# Minibinder mutants against a Flavobacteriaceae cell division protein

The target is a cell division protein from Flavobacteriaceae, possibly a single domain of it.

Target sequence: MPLIEINTFINADLQTCFDLARNIDFHQTSLEHSKEKVVAGKTNGLIALNEWVTWEARHFGVKQKLISKITAFESPTYFADEMVSGAFKAFKHEHIFLQKGNQTIMIDKFHFETPYGVL

Starting binder: MARKTKTRTRTPAPQTIRAGGLEIPVEATFRVTVPDDVSDEEIDRILDRLEEAVRNHPVFDRGPIIRRVVLG

All structures and changes in binding described here are computational predictions, with no measurements to confirm them.

## The paired strand and the neighboring helices

With Ile24Tyr, Thr33Met, Val59Ile and Val70Tyr together, the binder is predicted to bind worse. It adopts a different pose: Ile59 leaves the target's Thr8 for Leu66, Phe88 and Phe91, and residue 33 shifts its backbone hydrogen bond from target Leu3 to Met1. Tyr24 reaches target Thr8 and Ile10, while Tyr70 loses valine's contacts with target Phe88 and Phe112. No single mutation can be blamed, and the starting binder remains the working design.

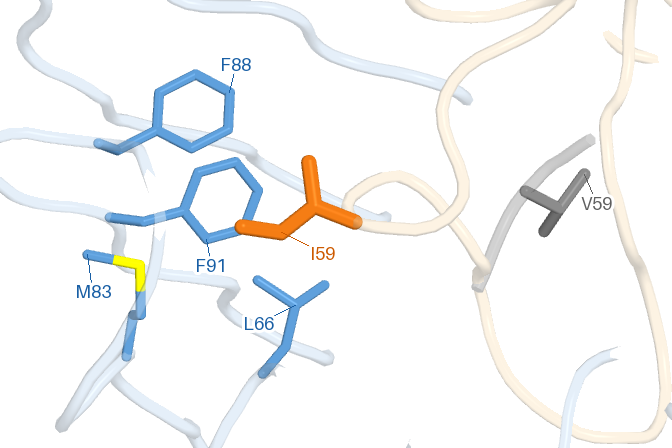
Val59Ile near target Leu66, Phe88 and Phe91, with the old binder overlaid on the new pose (old side chain gray, new orange, target residues blue). The close-ups each come from a single predicted structure, whose polar contacts are dashed; the discussion ignores those that don't recur across predictions.

Glu27Ser with Arg62Gln gets a prediction of no difference. Gln62 still touches the target's Ile6 but gives up arginine's hydrogen bond to Thr8 and salt bridge to Asp108. Ser27 gains a backbone hydrogen bond to target Phe9, which may compensate.

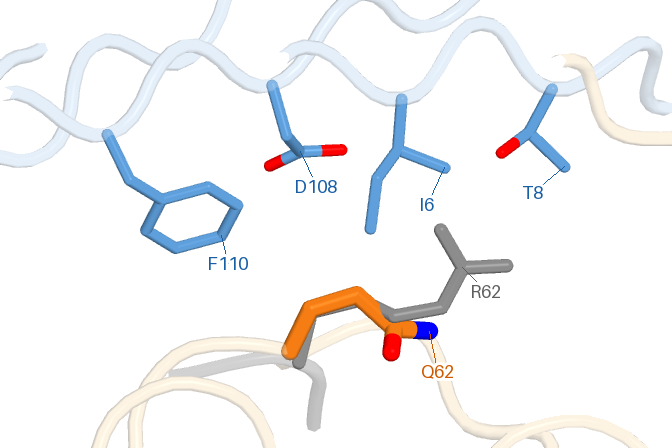
Arg62Gln with target Ile6, Thr8, Asp108 and Phe110.

With Glu27Ile and Leu71Val, the binder likely sits level with the working design. Ile27 makes the same backbone bond to target Phe9, and the shorter Val71 keeps target Phe88 but no longer reaches Ala87.

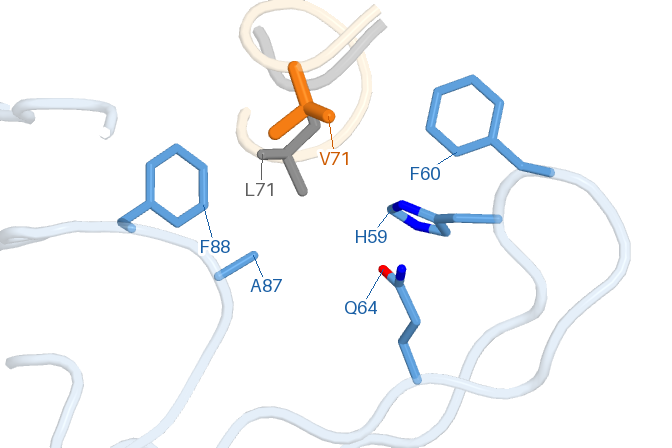
Leu71Val near target Ala87 and Phe88.

## The loop pocket and the helix contacts

For Phe60His with Leu71Ile, predicted binding holds steady. The binder's Phe60 occupies a hydrophobic pocket formed by target Ile10, Cys17, Leu20, Ala21, Phe26 and Met106. Histidine keeps only Phe26 of these, but hydrogen-bonds to target Ser30, perhaps offsetting the loss. Ile71 retains target Phe88 and loses Ala87.

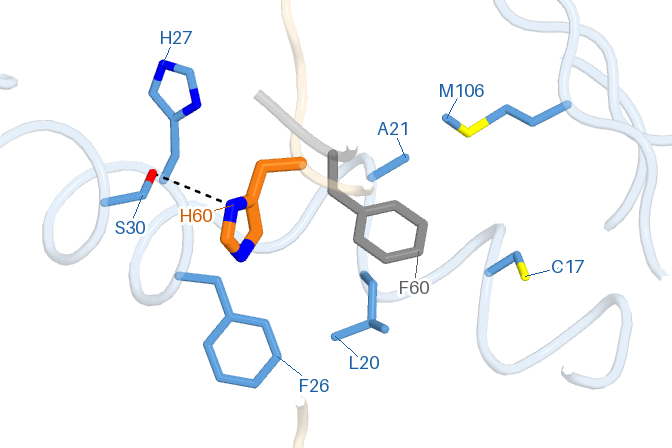
Phe60His with target Leu20, Phe26, His27 and Ser30.

For Leu50Glu, predicted affinity falls. Leucine rests against the target's Ile4, whereas glutamate loses that contact and only grazes Ile6. A charged group is probably a poor match for these greasy strand residues.

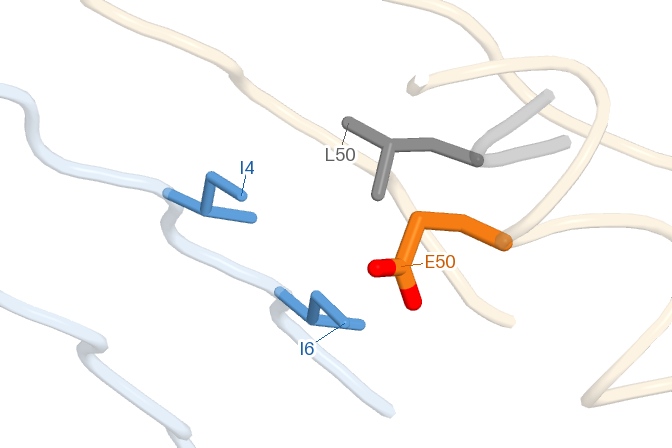
Leu50Glu beside target Ile4 and Ile6.

The Phe60Ser and Pro64Leu mutant is expected to bind no differently. Serine vacates most of the pocket and hydrogen-bonds to target Ser30. Leu64 trades proline's contact with target Leu31 for Glu36, Trp55 and Leu66, which may make up for the emptier pocket.

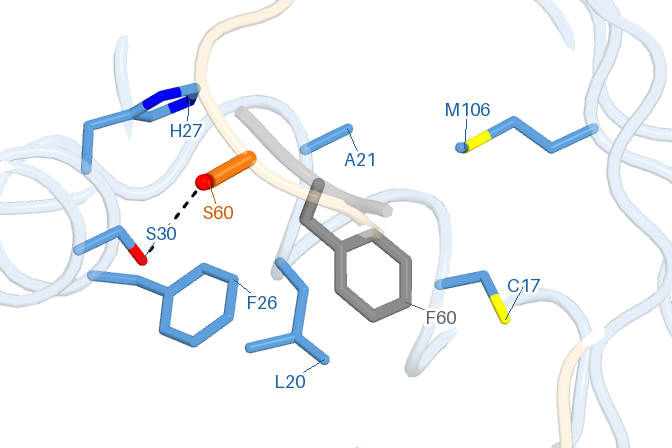
Phe60Ser with target Leu20, Phe26, His27 and Ser30.

## Polar contacts around the interface

For Arg31Ser with Arg68Met, the computed call is no change. Ser31 loses the salt bridge to the target's Glu5 but keeps the backbone hydrogen bond, and Met68 drops a hydrogen bond to the backbone of target Ser34. Neither arginine seems essential here.

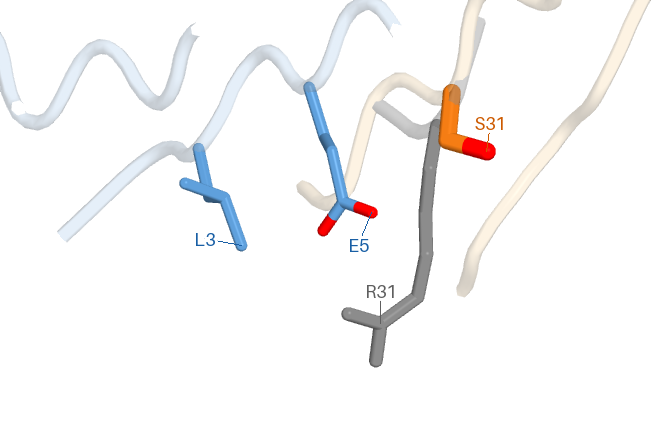
Arg31Ser opposite target Leu3 and Glu5.

With Asp61Glu and Gly72Met, the binder likely stands alongside the working design. The longer Glu61 adds a hydrogen bond to target His27 and a contact with Leu31, while Met72 leans on the target's own Phe60. These additions bring no predicted benefit.

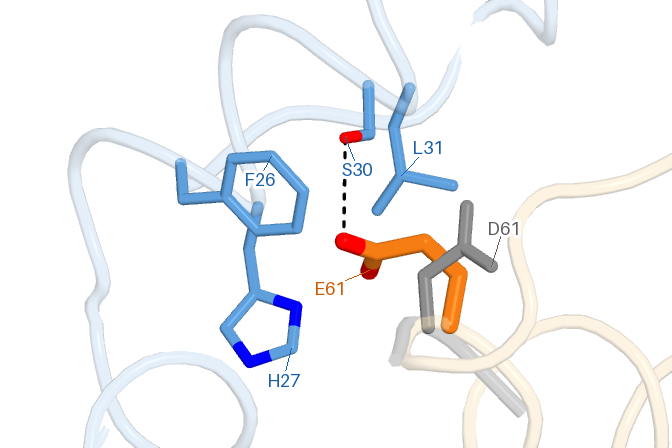
Asp61Glu near target His27, Ser30 and Leu31.

## The second helix and the adjoining loop

With Val70Ile, predicted binding improves over the working design. Isoleucine keeps valine's contacts with target Phe88 and Phe112 and also reaches Ile4. One extra methylene seems to fill this hydrophobic site better while preserving the branched shape, unlike the bulky tyrosine tried earlier. Val70Ile is carried forward.

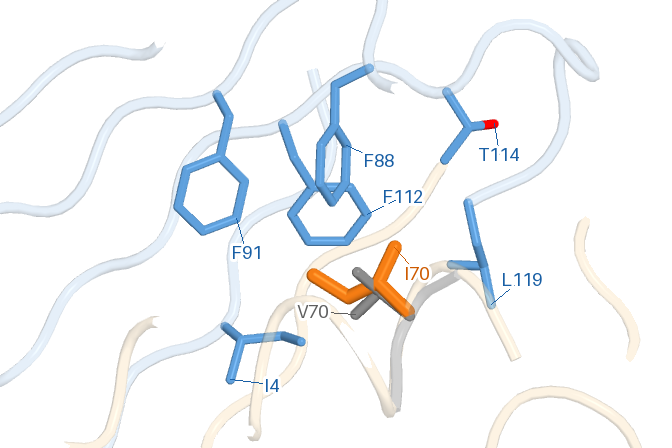
Val70Ile among target Ile4, Phe88 and Phe112.

For Phe60Tyr with Asp61Glu, modelled affinity drops. Tyrosine keeps target Leu20 and Phe26 but loses Ile10, Cys17 and Met106, and residue 61 moves its hydrogen bond from target His27 to Ser30. The hydroxyl may be unwelcome deep in the pocket, though this pair doesn't isolate it.

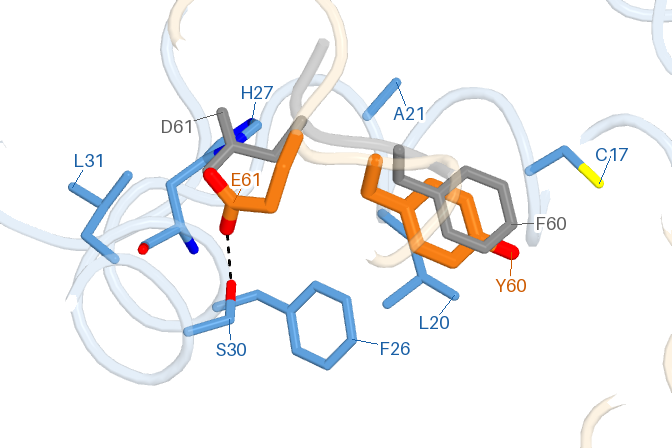
Phe60Tyr and Asp61Glu with target Leu20, Phe26, His27 and Ser30.

The Leu50Val and Arg67His mutant is predicted to bind worse. Val50 keeps target Ile4 and adds Ile6, while His67 holds target Leu66 and Phe88 but falls short of Phe91. Arginine's long chain may suit that patch better, although either mutation could be responsible.

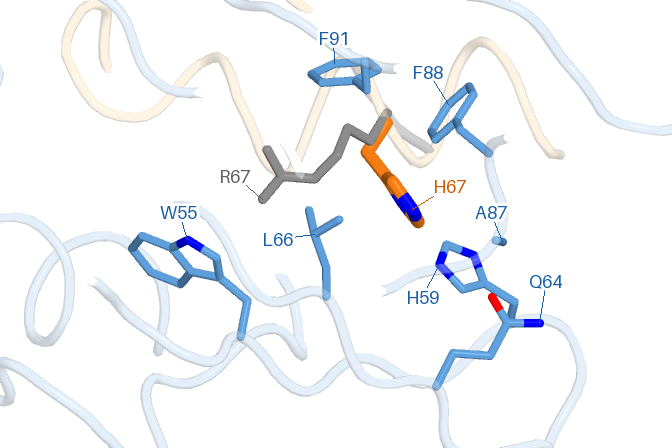
Arg67His near target Leu66, Phe88 and Phe91.

## The strand edge and the loop pocket

Glu27Asn with Glu42Asn comes out as no different in the prediction. Residue 27 keeps its backbone hydrogen bond to target Phe9, which doesn't require a particular side chain. Residue 42 only brushes target Leu119, before and after.

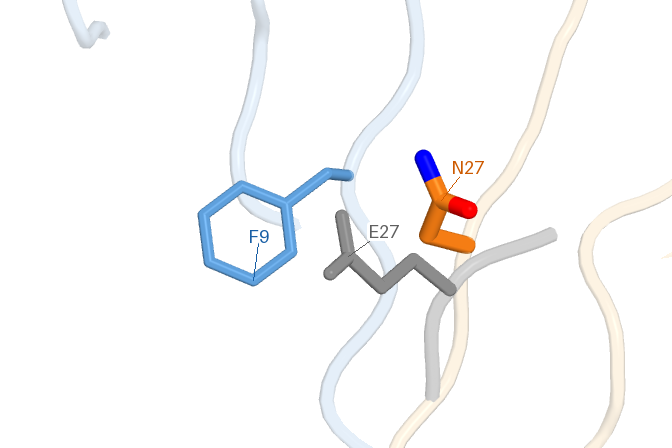
Glu27Asn opposite target Phe9.

With Phe60Trp, the binder likely ties with the working design. Tryptophan loses target Ile10, Cys17 and Met106, and instead hydrogen-bonds to Ser30 and the backbone of Phe26. It appears to sit at the pocket's mouth, exchanging burial for polar contacts. The mutation is not kept.

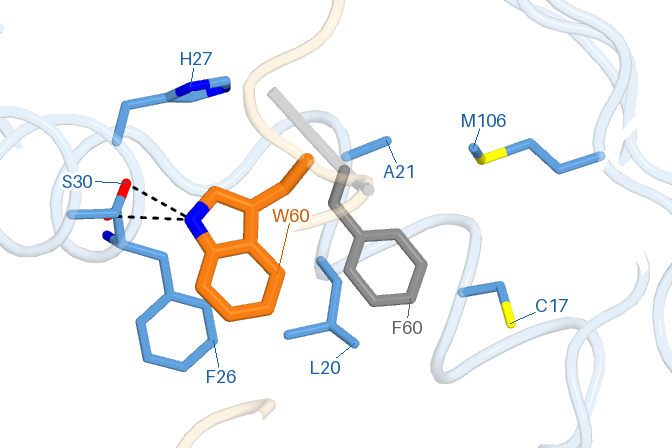
Phe60Trp with target Leu20, Phe26, His27 and Ser30.

For Ala28Ser with Val54Asn, modelled binding strengthens. Ser28 hydrogen-bonds to the target's Thr8, which alanine only grazed, while Asn54 gives up a faint contact with target Ile6. The new bond is a plausible cause, but it isn't tested alone. Both mutations join the working design.

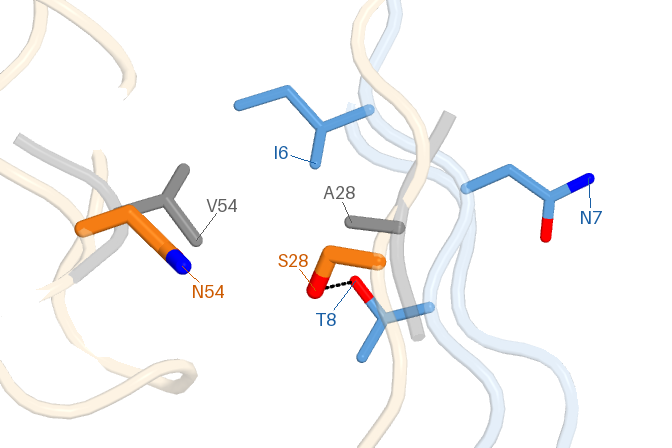
Ala28Ser and Val54Asn with target Ile6, Asn7 and Thr8.

For Gln15Arg, Glu27Gln, His57Ile and Phe60Trp together, predicted affinity rises. This time tryptophan reaches all the pocket residues that phenylalanine did, including target Ile10, Cys17 and Met106. Residue 15 stays off the target, Gln27 keeps the backbone bond to target Phe9, and Ile57 touches target His33 as histidine did. This mutant can't apportion the credit, and all four mutations are kept.

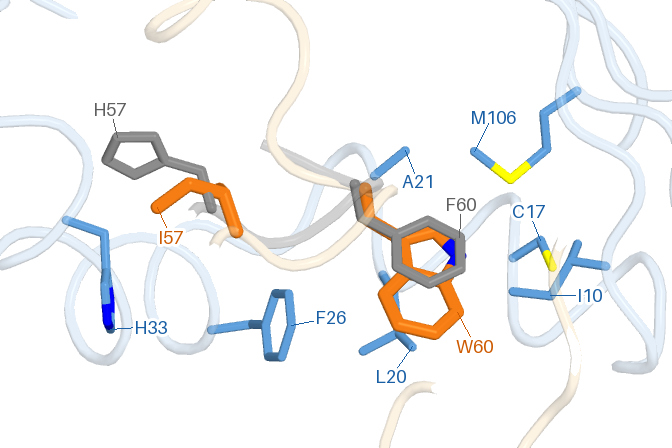
Phe60Trp and His57Ile with target Ile10, Leu20, Phe26, His33 and Met106.

## The second helix's start and the binder's loops

The Arg62Asn mutant is predicted to bind better and becomes the working design. Arg62 has by now lost its salt bridge to target Asp108. Asparagine hydrogen-bonds to that aspartate and keeps target Ile6, while giving up the bond to Thr8. Its compact amide may fit this spot more neatly than arginine or the earlier glutamine, which made no bond to Asp108.

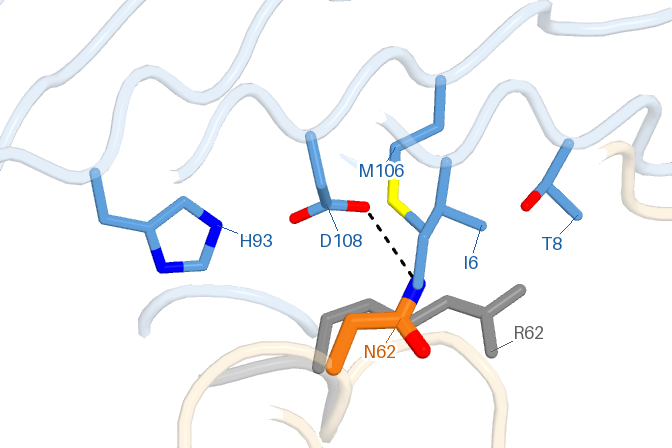
Arg62Asn with target Ile6, Thr8 and Asp108.

For Pro12Ala with Ser39Pro, the computed verdict is stronger binding, and both are carried forward. Neither loop position makes steady contact with the target, before or after. Elsewhere, binder Arg31 lies closer against target Glu5 and binder Arg67 loses a salt bridge to target Glu36. The contacts don't explain the gain, which might come from the binder's own loop geometry.

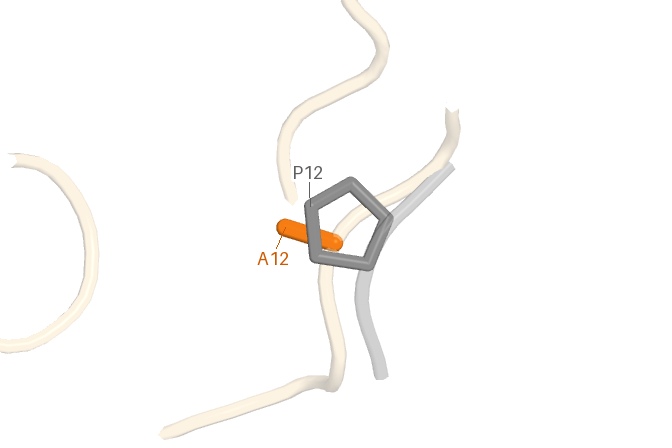
Pro12Ala, with no target residue close enough to be drawn.

With the reversion Trp60Phe, the binder likely falls below the working design. Phenylalanine touches the same pocket residues, though binder Val59 loses target Ile10 and binder Ile46 loses target Leu119. The larger indole probably fills the pocket more fully in this background, an advantage not seen when Phe60Trp was first tried alone. Trp60 stays.

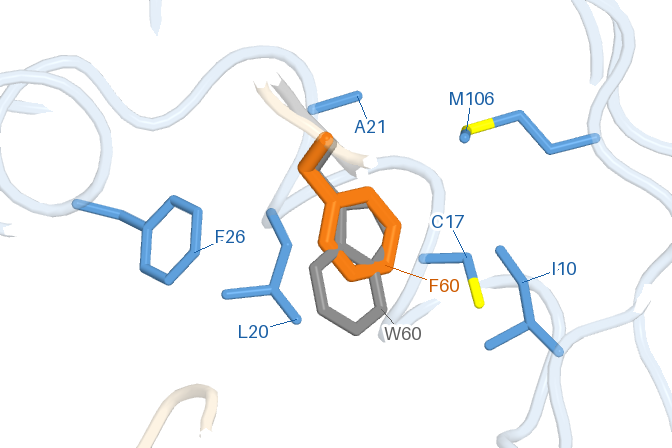
Trp60Phe among target Ile10, Cys17, Leu20, Ala21, Phe26 and Met106.

## What this target wants from a binder

The best design carries Pro12Ala, Gln15Arg, Glu27Gln, Ala28Ser, Ser39Pro, Val54Asn, His57Ile, Phe60Trp, Arg62Asn and Val70Ile. It is predicted to bind far better than the starting binder, with a confidently modelled interface.

Final binder: MARKTKTRTRTAAPRTIRAGGLEIPVQSTFRVTVPDDVPDEEIDRILDRLEEANRNIPVWDNGPIIRRVILG

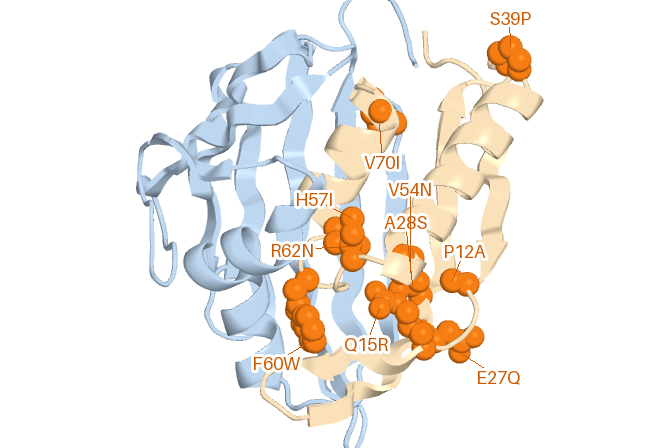
The final complex, with the target pale blue, the binder pale orange and side chains that differ from the start as orange spheres.

The predictions favor a binder strand paired along the target's edge, with backbone hydrogen bonds from binder residues 25, 27, 29, 31 and 33 to target Asn11, Phe9, Asn7, Glu5 and Leu3. Side chains at 27 and 31 appear tolerant of change, while a small hydroxyl at 28 can bond to target Thr8.

They also favor well-fitted hydrophobic contacts. Tryptophan at binder position 60 suits the pocket around target Leu20, Phe26 and Met106, provided the surrounding design lets it sit deeply. Isoleucine at 70 spans target Ile4, Phe88 and Phe112, and the long Arg67 lies across target Leu66, Phe88 and Phe91. At 62, a short amide that bonds to target Asp108 is preferred.

The clearest things to avoid are glutamate at binder position 50 and a return to phenylalanine at 60 in the finished design. Tyrosine at 60 or 70 and histidine at 67 are also suspect, though each was tried only alongside other mutations.